Fitting a nanobody to a helical surface of 3-dehydroquinate dehydratase

A helical surface that mixes hydrophobic and polar side chains poses two problems at once: a binder must cover the oily groups closely while giving the neighbouring charges and amides suitable partners. The site considered here, on 3-dehydroquinate dehydratase from Lactobacillus, was of this kind. All structures were predicted, and every verdict on binding came from computed assessment of their interfaces rather than from measurement.

Target sequence: MNCEVRKITFDDGQVRDAFVNKQKSAAEILDYTAKLANSKHMMEWRLDCFENATQMNHVIELANEINENFPDLYLMITFRSQKNGGHTELDSEDAYLNLVKILIEFQLSDAVDIELNHTSDRVEDLIACAHRQNMHVSQSEF

Starting nanobody: EVQLVESGGGLVQAGGSLRLSCVASGITLSSRVNAWYRQPPGNERDWVATIADEDTVYADSVKGRFTVSRDNAKNTLYLQMNSLEPEDTATYYCWDYNKDIWGQGTLVTVSS

The two are predicted to dock like this:
């Protein structure tokens, strides 16, 4: 399998190598995760590539399934907004910010990506919320 | 028109209980993500609790005291608040993630 790997730098200075999961269906996402679960790399789940990315109850269900089946996997969730090169269009910047808020509230992952080129007060609130939940944050600039 | 209407707020003594309701019209709450927020006087709006299907999550300040639930037959979101403290004094808002809409709010005042 030819795997995409990238280096993730968190806002506390920690660095990790990540396999990038851009699969479309829940089954494909889980299959890809299973093939990489025994590696020493974390996984970045590119949520914007998921066919049900705008159906938050499906996102939560799949995230829970990943965490239950792969409890030792260090997981980061990234929704790359369309303006920054992502694959799912949302109705507004508020929709992006609200999506990330739910990911944090439900503690769906060990880390979350937060894009900095949105309303600054809301971005700052998301970062603070993630840190209160003991989630690591990848702050993405564009 | 989509509307969320909160009710059930009022004056309550510390240690008391209160149940807030949020009735939705123009949308059906089943299979949605809904939340309660609160805005204390002179402060920013704070997250309280979120429900998605069977899953619920709570802010640390309310865990064990508050319970969010949803009655899909009545299209109503609830917040059961127990062991109320003066710090719980706020205007409480319900929110629908899917439409990004808010109710008008209901005031809860907890006296010592």

Residues are numbered sequentially along each chain, not by an antibody convention. The target presented hydrophobic Met56, Leu99, Ile102 and Phe106 among polar Asn57, Asn64 and Asn98 and charged Asp94, Lys101 and Glu105. The nanobody met them with its three binding loops (CDR1 to CDR3) and part of its framework. Each trial edited the current lead, initially the starting nanobody, and edits were carried forward only where stated.

Trial 1. D100Y replaced a CDR3 aspartate that hydrogen-bonded to target Asn98 but lay near the like charge of target Asp94. Predicted binding was greatly reduced. The variant could not be placed reliably on the target. Keeping a short hydrogen-bonding side chain here may have mattered more than relieving the repulsion.

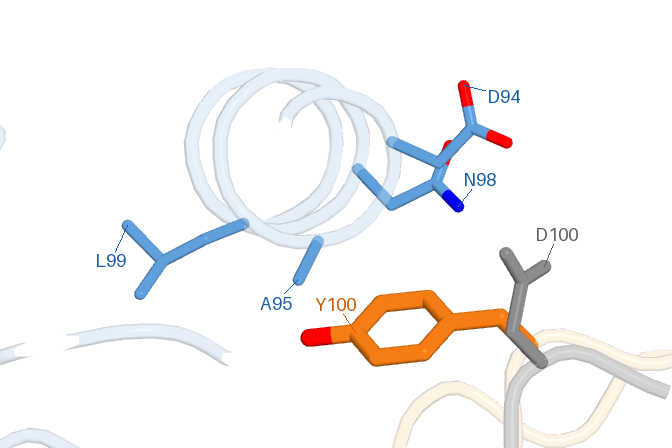
D100Y beside target Asp94, Asn98 and Leu99, with the old side chain gray, the new one orange and target residues blue. The close-ups each come from a single predicted structure, whose polar contacts are dashed; the description keeps to bonds found in a majority of the models.

Trial 2. T50V/A52G/D55N/D100Q altered three CDR2 residues resting against target Phe106, of which Thr50 also hydrogen-bonded to target Glu105, together with the binder's partner for Asn98. The combination was predicted to be strongly deleterious, and its binding geometry was uncertain. Valine lacks threonine's hydroxyl and glycine lacks alanine's methyl, but no single edit could be blamed.

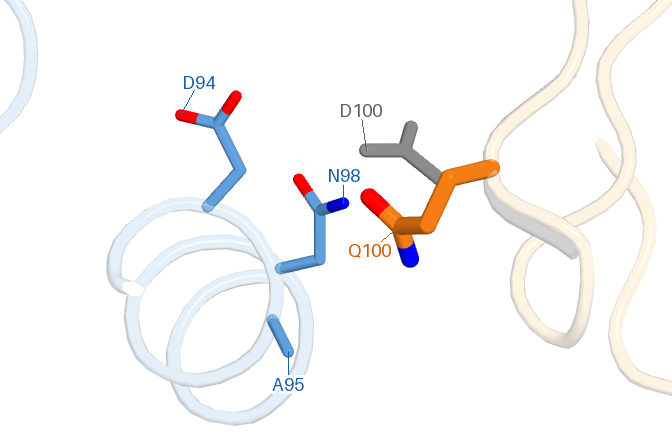
D100Q near target Asp94, Ala95 and Asn98, with the variant laid onto the earlier design's pose.

Trial 3. D53Y put an aromatic ring in place of a CDR2 aspartate that only grazed target Asn57. The variant was predicted to bind worse. Tyr53 lay against Asn57, but binder Trp95 lost its contact with target Ile102. A gain at the polar rim had apparently cost more valuable hydrophobic packing.

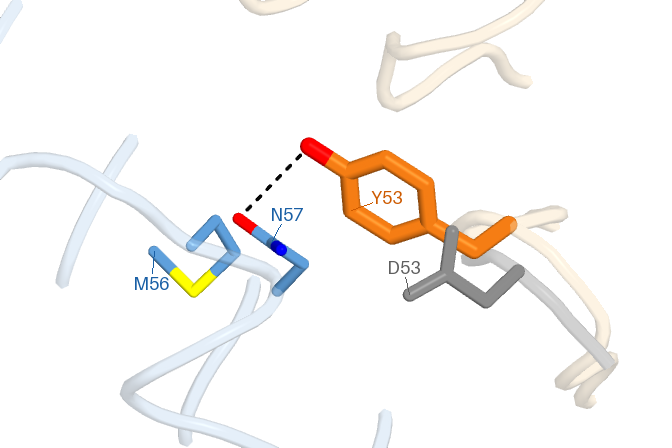
D53Y with target Met56 and Asn57.

Trial 4. Y97N replaced the CDR3 tyrosine that lay across target Met56, Asn98, Leu99 and Ile102. Predicted binding fell sharply, and no dependable arrangement of the complex emerged. A small polar amide probably could not cover this largely hydrophobic patch.

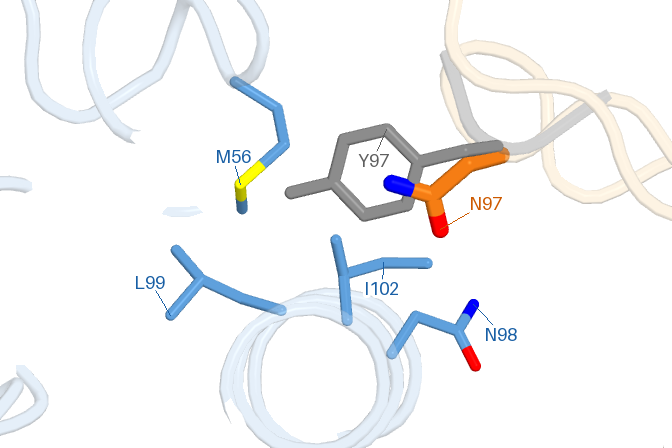
Y97N among target Met56, Asn98, Leu99 and Ile102, superposed on the earlier design's pose.

Trial 5. T50I exchanged the CDR2 threonine, which contacted target Phe106 and hydrogen-bonded to target Glu105, for a larger, nonpolar residue. The edit was predicted to be highly deleterious, leaving the nanobody's placement unresolved. Like valine in trial 2, isoleucine offered the carboxylate no hydroxyl, a likely reason for the loss.

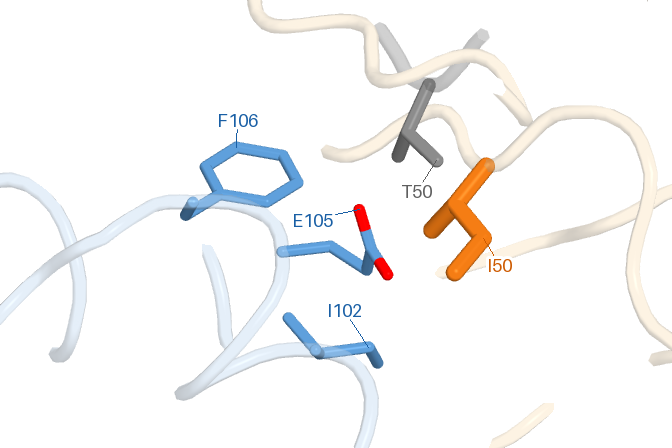
T50I beside target Ile102, Glu105 and Phe106.

Trial 6. A52Q lengthened the CDR2 alanine whose methyl group met target Phe106. This nanobody was predicted to bind much worse, with no trustworthy docking. The space beside the ring may have been too tight for a long polar side chain.

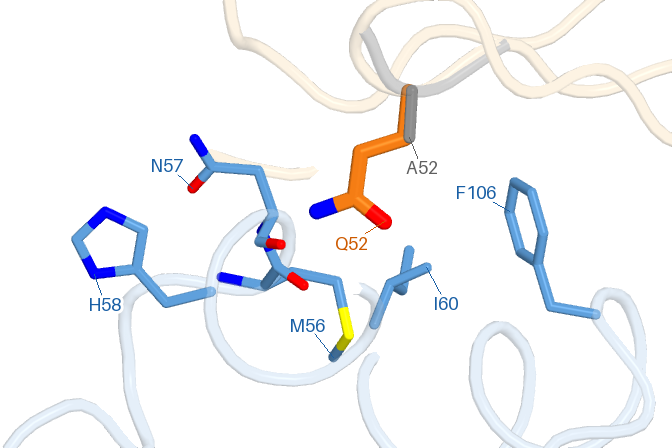
A52Q near target Met56, Ile60 and Phe106, with the variant set in the earlier design's pose.

Trial 7. V33Y enlarged a CDR1 valine nestled against target Met56 and Ile102. Predicted binding was severely reduced, and the model did not settle on a clear complex. Although a ring can suit hydrophobic neighbours, this one probably exceeded the room available.

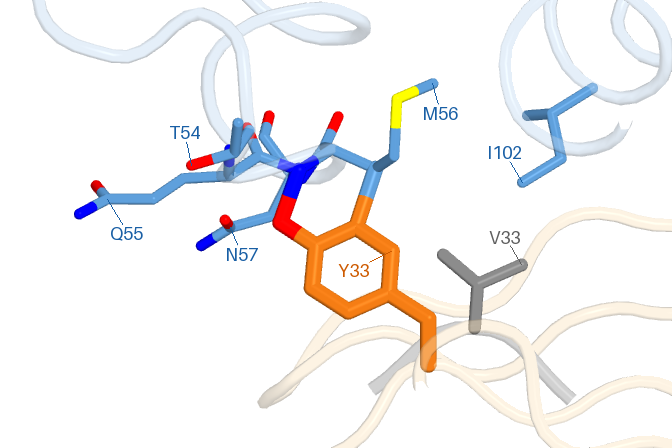
V33Y with target Met56, Asn57 and Ile102.

Trial 8. A52V/D55P/T56D/Y97F changed two CDR2 residues that lay against target Phe106, a third that brushed it, and the CDR3 tyrosine over the Met56 patch. The set was predicted to be strongly deleterious, and the new contacts could not be trusted. Crowding by valine, a backbone constrained by proline, the relocated charge or the missing tyrosine hydroxyl could each have contributed.

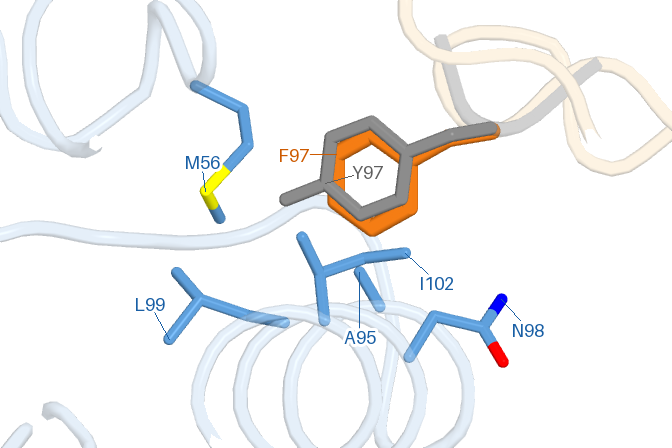
Y97F among target Met56, Asn98, Leu99 and Ile102, overlaid on the earlier design's pose.

Trial 9. A52K placed a long, positively charged side chain where the CDR2 alanine touched target Phe106. The variant was predicted to bind far worse and had no well-defined position on the target. Together with glutamine in trial 6, it suggested that this spot had little room for long polar groups, charged or not.

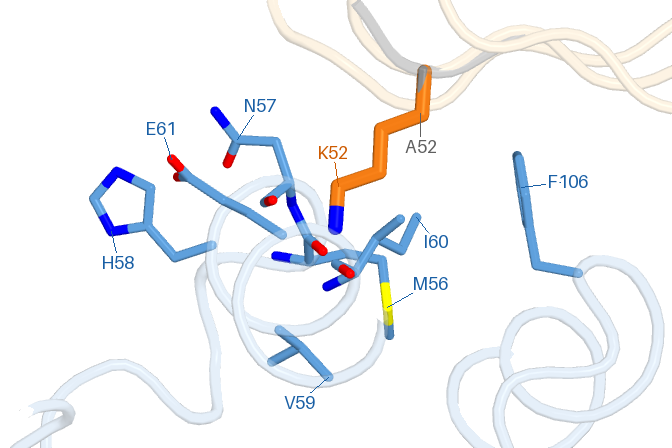
A52K near target Ile60, Glu61 and Phe106, with the variant laid onto the earlier design's pose.

Trial 10. Y97L substituted an aliphatic side chain for the CDR3 ring covering target Met56, Asn98, Leu99 and Ile102. Predicted binding again dropped steeply, and the interface became uncertain. Hydrophobicity alone seemed insufficient: tyrosine's flat shape, its reach and perhaps its hydroxyl were likely to matter.

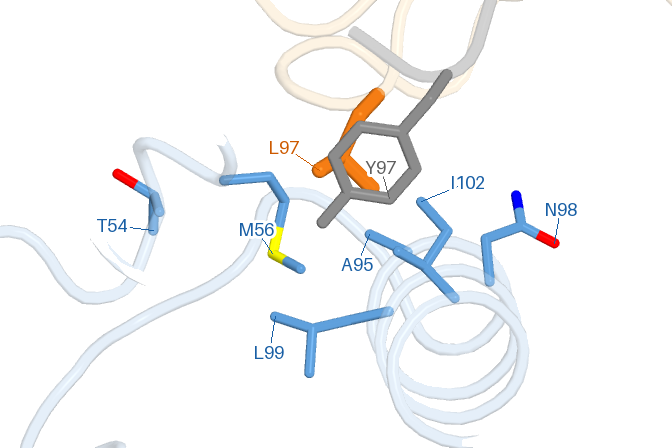
Y97L among target Met56, Asn98, Leu99 and Ile102.

Trial 11. S31D added a negative charge at a CDR1 serine on the fringe of target Asn57. The edit was predicted to be beneficial, and the variant became the current lead. Asp31 also made only marginal contact with Asn57. Its backbone hydrogen-bonded to that residue in a later model, but the contacts at this stage did not explain the gain.

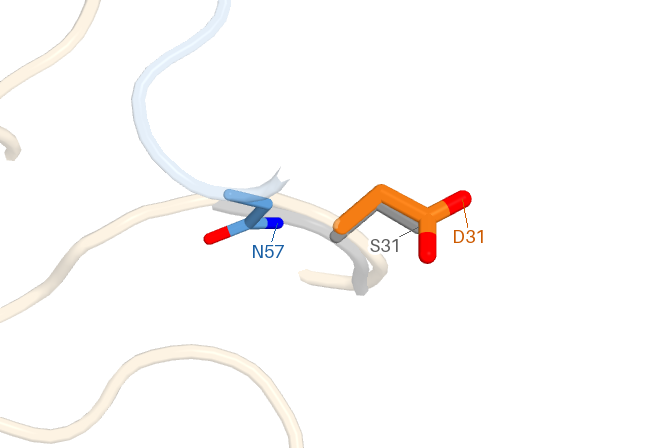
S31D beside target Asn57.

Trial 12. I51V removed one carbon from a CDR2 residue that scarcely reached target Phe106. Predicted binding was improved, and the edit joined S31D in the current lead. Val51 remained just as peripheral, so any effect was probably indirect, perhaps through the seating of the loop.

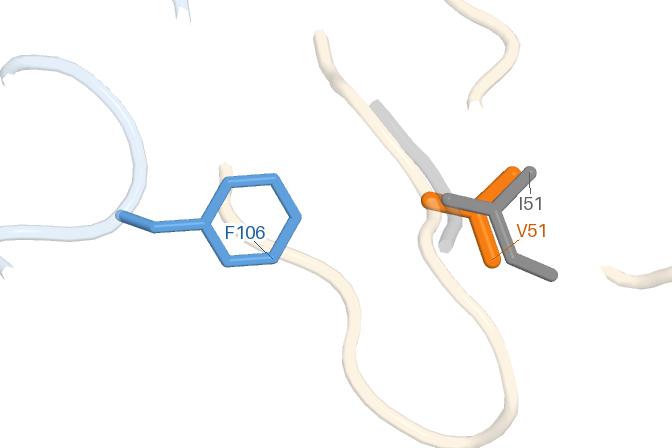
I51V beside target Phe106.

Trial 13. V33I added one carbon to the CDR1 valine, which in the current lead rested against target Met56 alone. The variant was predicted to bind worse. Ile33 reached both Met56 and Ile102, and binder Trp95 gained contact with target Lys101, so the contacts did not account for the decline. Given the larger penalty for tyrosine, extra bulk here may have disturbed the fit.

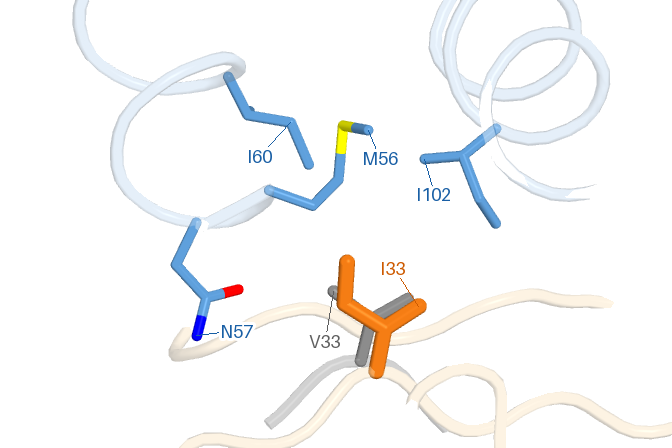
V33I with target Met56, Asn57, Ile60 and Ile102.

Trial 14. R32N/V51I/D55V/D100N spanned all three loops. Binder Arg32 had lightly touched target Asn57, Val51 had skirted Phe106, Asp55 had brushed Asn64 and Phe106, and Asp100 had hydrogen-bonded to Asn98. Predicted binding was greatly reduced, with no reliable model of the complex. The cause could not be isolated, although this was another loss involving Asp100, even with a similarly sized neutral replacement.

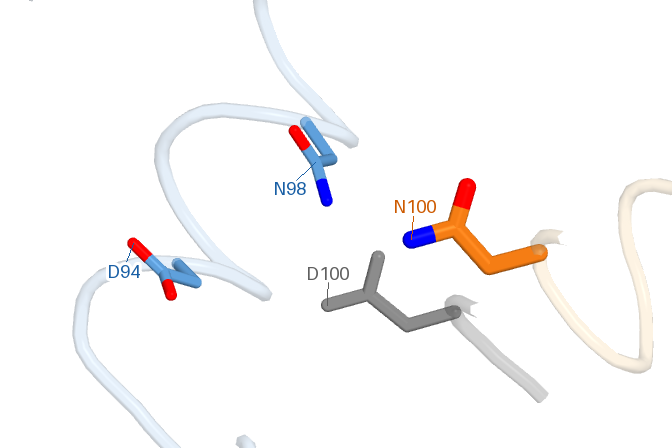
D100N beside target Asp94 and Asn98.

Trial 15. D31S/R32D/V51I/E54D reverted the two retained edits, reversed a CDR1 charge and shortened a CDR2 acid. Binder Asp31 had made a backbone hydrogen bond to target Asn57, Arg32 had grazed Asn57, Val51 had brushed Phe106, and Glu54 had lacked a persistent partner. The combination was predicted to be beneficial and became the current lead. Ser31 and Ile51 touched the target only lightly, and neither Asp32 nor Asp54 engaged it consistently. Altered charge or loop shape may have helped, but the contacts offered no explanation.

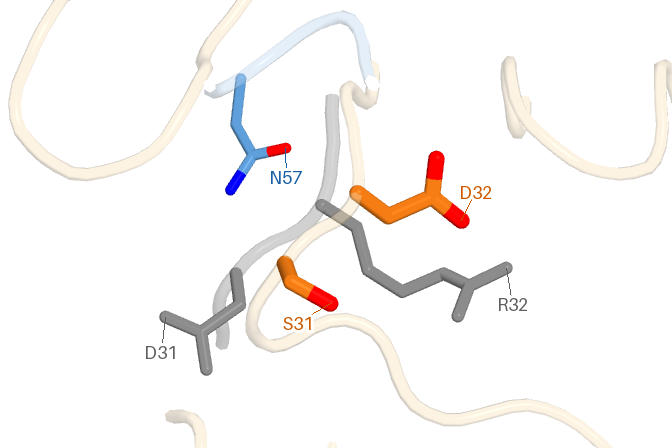
D31S/R32D beside target Asn57.

The trial 15 design was the best overall. It differed from the start only by R32D/E54D, two edits never tested separately, yet was predicted to bind far better, with a confidently modelled interface.

Final nanobody: EVQLVESGGGLVQAGGSLRLSCVASGITLSSDVNAWYRQPPGNERDWVATIADDDTVYADSVKGRFTVSRDNAKNTLYLQMNSLEPEDTATYYCWDYNKDIWGQGTLVTVSS

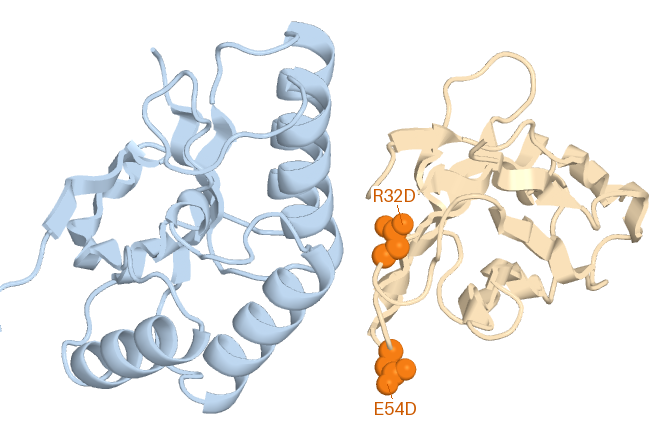
The whole final complex, with the target pale blue, the binder pale orange and side chains that differ from the start as orange spheres.

For this target, the predictions favor a broad aromatic side chain, binder Tyr97, over target Met56, Asn98, Leu99 and Ile102, with compact Val33 against Met56. Near target Phe106 they favor small Ala52 and a hydroxyl at binder position 50 to pair with target Glu105. Binder Asp100, bonded to Asn98, was best kept despite nearby Asp94. Binder Asp55, changed only in combinations, met Phe106 and hydrogen-bonded to Asn64 in the final model.

Four unedited binder residues completed the interface: Tyr37 hydrogen-bonded to target Lys101, Trp47 to Glu105, Val57 lay against Glu105 and Phe106, and Trp95 against Asn98 and Ile102. The predictions argue against added bulk at binder positions 33, 52, 53 and 100, a nonpolar residue at 50, and loss of the ring at 97. They favor preserving this core and varying its margins, where every predicted gain arose.